# Side-chain edits in a minibinder against a LolA-like chaperone

Target, a LolA-like outer membrane lipoprotein chaperone from Nitrosophilus: MKIYITLFFIFTQLFAQIEINSFKSEFIQTIKDSSKKNISYYGKIYFRKPLKILWRYEKPIKKDIYIIGEKVVIVEPELEQVTISKYSDVNNIINILKGAQKITKNLYKAKYNDQKFLIYLDNEGNLKKIKFKDRFEKDVEILFLNPKQNIDIEDNIFEIVIDPSFDIIYN

Starting binder, 81 residues: MSEEEEEDYESAIFYLRFVLRDVFERLRIRDLIGKFEELDWGESLEEIKKKMLEEVEKYPEKLRERARRIIERLVEELKKQ

Co-folded model of the target and the binder:
Amino acid sequence: MKIYITLFFIFTQLFAQIEINSFKSEFIQTIKDSSKKNISYYGKIYFRKPLKILWRYEKPIKKDIYIIGEKVVIVEPELEQVTISKYSDVNNIINILKGAQKITKNLYKAKYNDQKFLIYLDNEGNLKKIKFKDRFEKDVEILFLNPKQNIDIEDNIFEIVIDPSFDIIYN
Amino acid sequence: MSEEEEEDYESAIFYLRFVLRDVFERLRIRDLIGKFEELDWGESLEEIKKKMLEEVEKYPEKLRERARRIIERLVEELKKQ
């Protein structure tokens, strides 16, 4: 009995997960290239488990990335195009958070699709920041501003409305 | 030109090049990206814009219209800073 209790406690600590079932936030995504110059993209993110994600980029170029089930739909109004692909793991924040392993208070690591992520929470347990290197070895930081966690998110936010005049690209 | 003005200009050029490369790769106009990389990015924003629009004019009307609007908007946003 004593041995099983100790092992259970250690095992529970090693597999503690981030418990965010829905999420709404503003974000700033900053990309630093090899010249140490950076660029920032601004937008809003929404997600709800099991797998509904919207990354709504607003600046410098408008772009909506929907990840719903196994489909990725990218709507780019300024380019007048929509890209539809089978599930891609890029920007799949639900699965990144699902695999997170605690390093210390408010700091987690995750590995997803051969990429490593550092995940920061604030002192209230809200998602604050994600850092990783992209596949071109650029440093990426996503800072979340005014996060709301585990709230009701309207279903219509995840509704994909496609302008019929747009080019449709299947990948 | 002061150091601050030179850094602001270099940042504006980096921003413009980064965003346009991303956009034109998404529009699948890769040879245009190559032509843009050959530009003299040390020139004024107005000269760079003029040369970019000249290259875009060589493309089919639909792609030309999309590229022109984006180039003009991004350059105008940089001038307002």

The target site combined a largely hydrophobic surface (Ile31, Ile39, Tyr41, Pro60, Ile61, Leu79) with acidic residues (Glu76, Glu78, Glu80, Asp167). The binder approached it mainly through helices 1 and 4. All structures and binding outcomes were computed, and none was measured. Each variant was compared with the template, the best design up to that point.

## 1. R69V and L74F

With R69V and L74F introduced, predicted affinity fell sharply. In helix 4 of the template, Arg69 formed a salt bridge with target Glu80, and Leu74 grazed target Pro60 and Ile61. The variant had no reliable docked structure, so neither lost charge nor added bulk could be singled out. The template was kept.

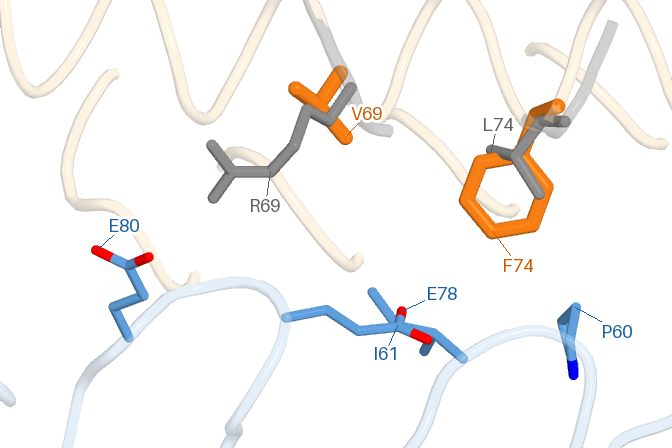
R69V and L74F near Pro60, Ile61, Glu78 and Glu80, with old side chains gray, new ones orange and target residues blue. Only one of the repeated predictions is pictured each time, with dashes for its possible hydrogen bonds; some don't hold up in repeat predictions, and the text doesn't count them.

## 2. A12K and R66K

A12K with R66K improved predicted affinity. Position 12 in helix 1 made no stable contact with either side chain. In helix 4, Lys66 lacked the arginine's salt bridges to target Glu80 and Asp167, but kept the hydrogen bond to the Leu79 backbone and packed against Leu79 as well as Glu80. The added packing may have helped, although neither edit was isolated. Both entered the template.

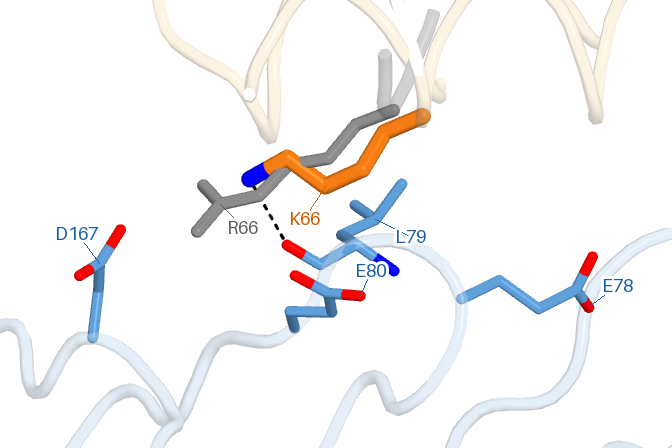
R66K beside target Glu78, Leu79, Glu80 and Asp167.

## 3. V19Y and R69K

For V19Y with R69K, the computed binding outlook was strongly negative. Binder Val19 had packed against target Pro60 and Ile61. Tyrosine also reached Ile39, Tyr41 and the Ser40 backbone, but binder Phe14, Tyr15 and Phe18 each lost packing, suggesting that the large ring displaced its helix 1 neighbours. Lys69 did not maintain the bridge to target Glu80. Neither edit was retained.

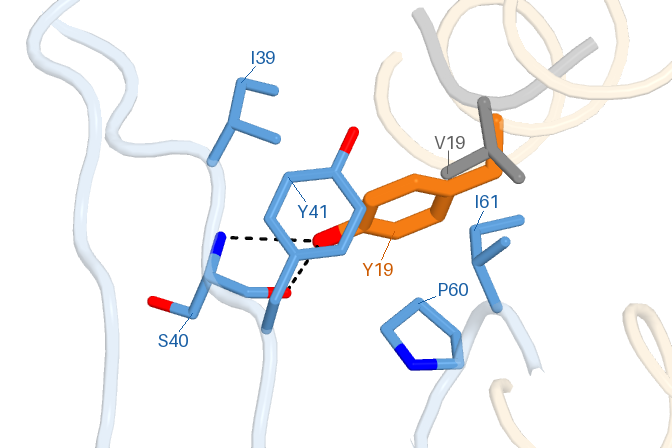
V19Y among target Ile39, Ser40, Tyr41, Pro60 and Ile61.

## 4. S11R and R30Y

For this binder, S11R with R30Y was predicted to help binding. Ser11 in helix 1 had only brushed target Lys37, and Arg11 made no lasting contact. Position 30 in helix 2 had none before or after. The contacts did not explain the gain. Both edits were carried forward.

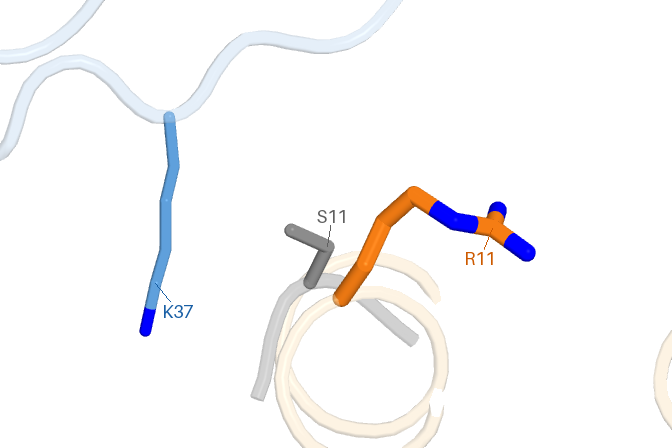
S11R near target Lys37.

## 5. Y15V and F18I

Given Y15V and F18I, the binder was expected to bind less well. Its Tyr15 had spanned target Ile39 and Pro60, and its Phe18 had covered Ile31, Ile39 and Tyr41. Both smaller, branched replacements reached only Ile39, and binder Val19 and Val23 lost Ile61. The rings probably covered this broad hydrophobic surface better, and the template stood.

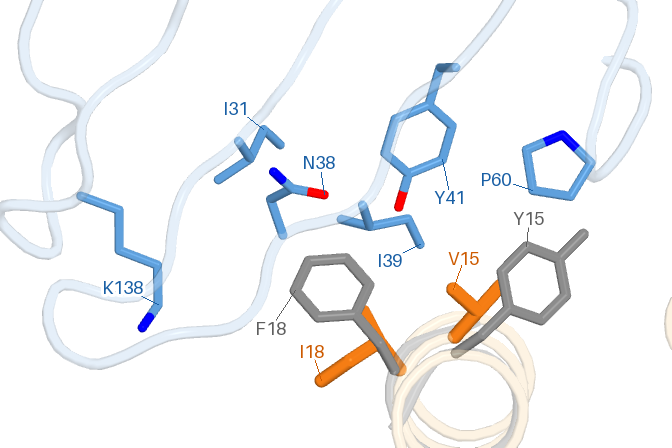
Y15V and F18I against target Ile31, Ile39, Tyr41 and Pro60.

## 6. F18I and E76D

With F18I and E76D in place, modelled affinity fell. Binder Ile18 kept target Ile39 and touched Lys138, but gave up Ile31 and Tyr41. The binder's own position 76, in helix 4, made no stable contact as either acid. A new salt bridge from binder Glu25 to target Arg135 apparently did not offset the lost aromatic packing. The variant was dropped.

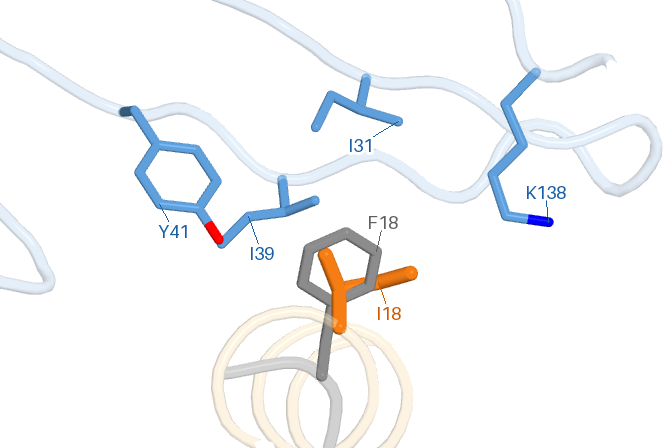
F18I with target Ile31, Ile39, Tyr41 and Lys138.

## 7. D22A and R26K

D22A with R26K weakened predicted affinity. In helix 1 of the template, Asp22 hydrogen-bonded to target Tyr41, which alanine could not do. Binder Arg26 had paired with target Glu76 and hydrogen-bonded to Thr83, with a backbone bond to Gln81. Lysine kept the salt bridge but neither hydrogen bond, and binder Phe18 lost Ile31 and Tyr41. Either edit could have loosened the fit, and neither was kept.

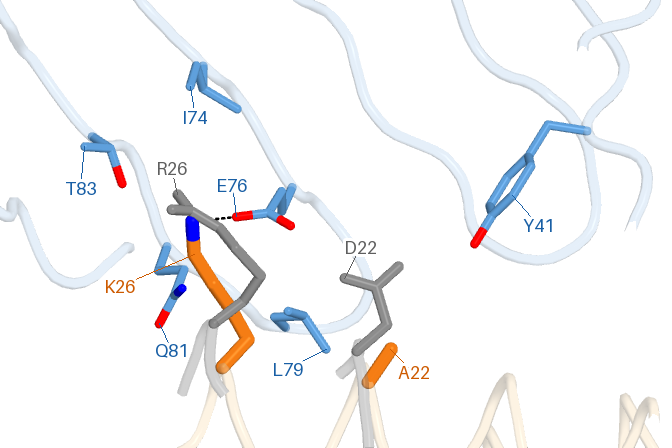
D22A and R26K near target Tyr41, Glu76, Gln81 and Thr83.

## 8. F14M and R69L

For F14M with R69L, the predicted outlook was strongly negative. Binder Phe14 had rested on target Asp33, Lys37 and Asn38, whereas the narrower methionine touched only Lys37. Uncharged Leu69 could not pair with target Glu80. Both losses plausibly contributed, and the template was unchanged.

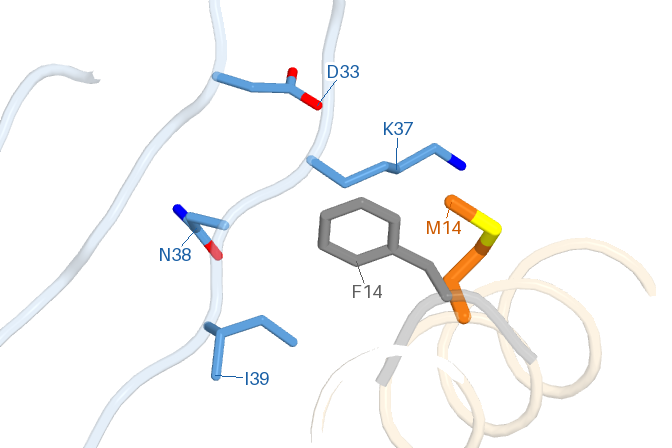
F14M beside target Asp33, Lys37, Asn38 and Ile39.

## 9. R69K and K80A

In this binder, R69K with K80A was predicted to be roughly neutral. Lys69 again lacked the bridge to target Glu80, and binder position 80 in helix 4 had no stable contact in either form. Unless K80A compensated, that bridge was dispensable when a positive charge remained nearby. This also pointed to V19Y as the likelier liability in variant 3. The template was retained.

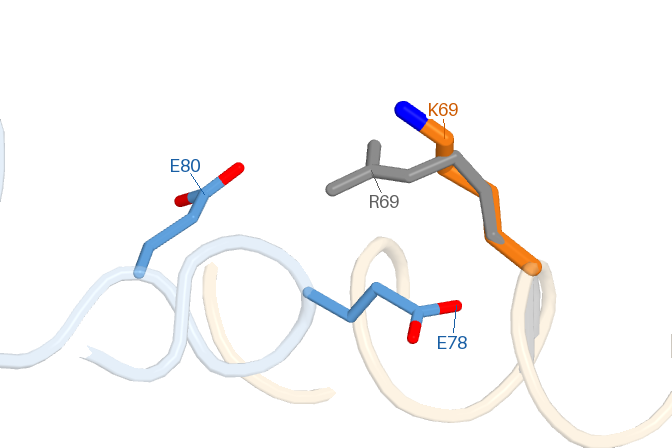
R69K near target Glu78 and Glu80.

## 10. R26S and M52L

Given R26S and M52L, the binder was expected to bind more weakly. Its Ser26 hydrogen-bonded to target Glu76 and kept the backbone bond to Gln81, but lost the salt bridge, the packing and the link to Thr83. Position 52 in helix 3 had no stable target contact before or after. Serine was probably too short, and lacked the charge, to replace arginine. Both edits were discarded.

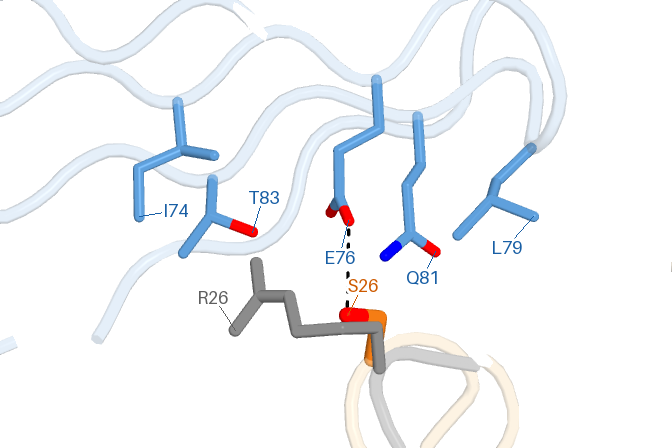
R26S facing target Glu76, Gln81 and Thr83.

## 11. F18I and W41Y

With F18I and W41Y introduced, computed affinity declined. Binder Ile18 again traded target Ile31 and Tyr41 for Lys138, while the binder's loop position 41 made no steady contact with either ring. A similar loss alongside different partner edits strengthened the case against isoleucine at 18. The template stayed.

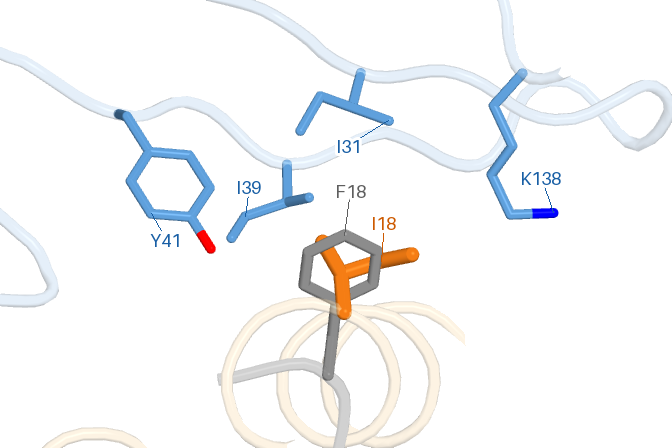
F18I near target Ile31, Ile39, Tyr41 and Lys138.

## 12. R26V and R69D

R26V with R69D greatly weakened predicted affinity. Binder Val26 packed against target Glu76 and Leu79 and kept the backbone bond to Gln81, but lost the salt bridge and the bond to Thr83. Asp69 made no stable contact. Replacing basic side chains with a neutral and an acidic one probably suited this glutamate-rich region poorly. Neither was adopted.

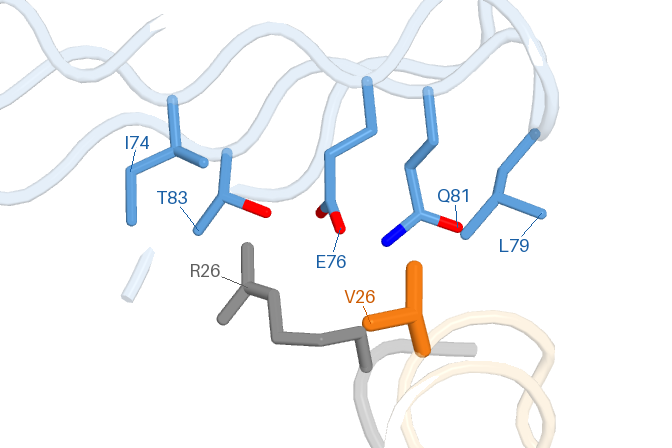
R26V beside target Glu76, Leu79, Gln81 and Thr83.

## 13. F18M and R26S

For F18M with R26S, the modelled outlook was negative. Binder Met18 held target Ile31 and Ile39 and touched Lys138, but missed Tyr41. Ser26 again offered a hydrogen bond to target Glu76 in place of a salt bridge, and lost Thr83. The flexible methionine seemed only a partial substitute for a ring, although its effect was not isolated. The template was kept.

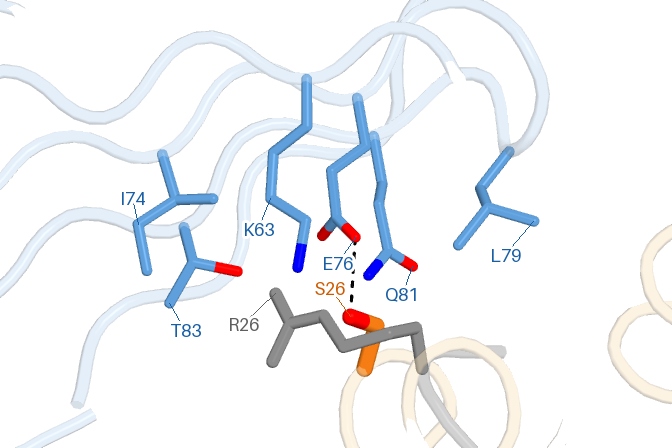
R26S with target Lys63, Glu76, Gln81 and Thr83.

## 14. F18Y and V19I

For this binder, F18Y with V19I was predicted to hinder binding. Tyr18 kept all of the phenylalanine's packing partners, and Ile19 added target Ile39 to Pro60 and Ile61. New polar contacts formed elsewhere, but binder Asp22 lost its hydrogen bond to target Tyr41. The contacts gave no clear explanation, though the added hydroxyl or methyl may have disturbed a close fit. The variant was set aside.

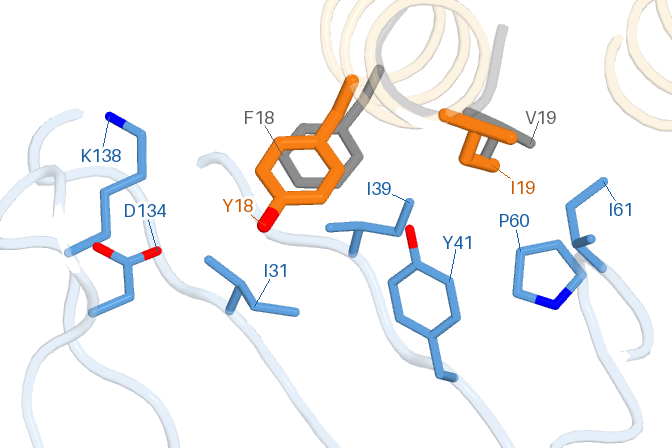
F18Y and V19I among target Ile31, Ile39, Tyr41, Pro60 and Ile61.

## 15. R26K and L74F

Given R26K and L74F, the binder was expected to bind far less well. Its Lys26 lost the salt bridge to target Glu76 and the bond to Thr83, and lay near the like-charged target Lys63. Binder Phe74 packed against target Pro60, while Val19 and Val23 lost Ile61. The larger ring may have pushed helix 1 away, consistent with variant 1. Neither edit was kept.

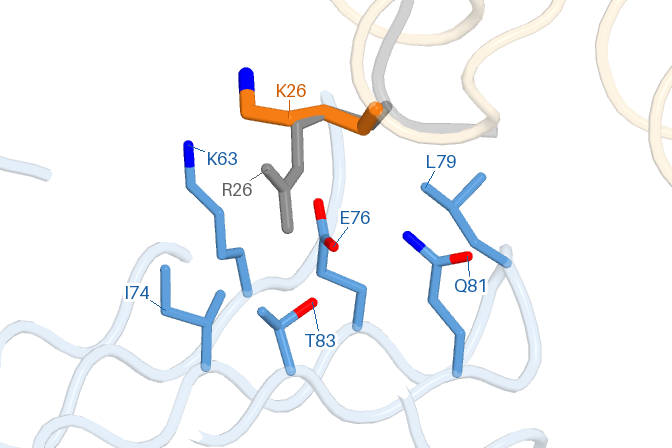
R26K near target Lys63, Glu76, Gln81 and Thr83.

## Final design

The best design was variant 4, carrying S11R, A12K, R30Y and R66K. It was predicted to bind far better than the starting binder, with a confidently modelled interface.

Final sequence: MSEEEEEDYERKIFYLRFVLRDVFERLRIYDLIGKFEELDWGESLEEIKKKMLEEVEKYPEKLREKARRIIERLVEELKKQ

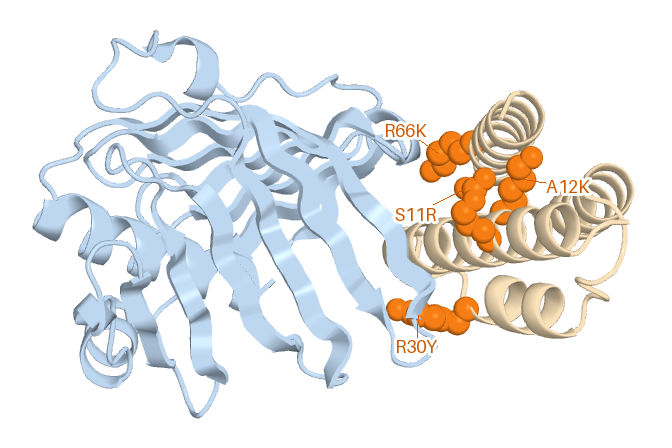
The final complex, with the target pale blue, the binder pale orange and side chains that differ from the start as orange spheres.

## What the target wanted from a binder

The predictions favored aromatic binder residues along helix 1: Phe14 against target Asp33, Lys37 and Asn38, Tyr15 over Ile39 and Pro60, and Phe18 over Ile31, Ile39 and Tyr41. Compact Val19 and Val23 covered target Ile61, Leu27 met Leu79, and Asp22 hydrogen-bonded to Tyr41.

At the target's acidic region, they favored long, basic binder side chains. Arg26 joined target Glu76 to Thr83, Lys66 packed against Leu79 and Glu80, and position 69 appeared to accept arginine or lysine. Binder Lys62 and Arg73, never varied, paired with target Asp167 and Glu78.

Designs were predicted to fare worse when they replaced the helix 1 rings or Arg26, enlarged Val19 or Leu74, or removed the positive charge at 69. Because edits came in pairs, these preferences for individual residues remained inferences.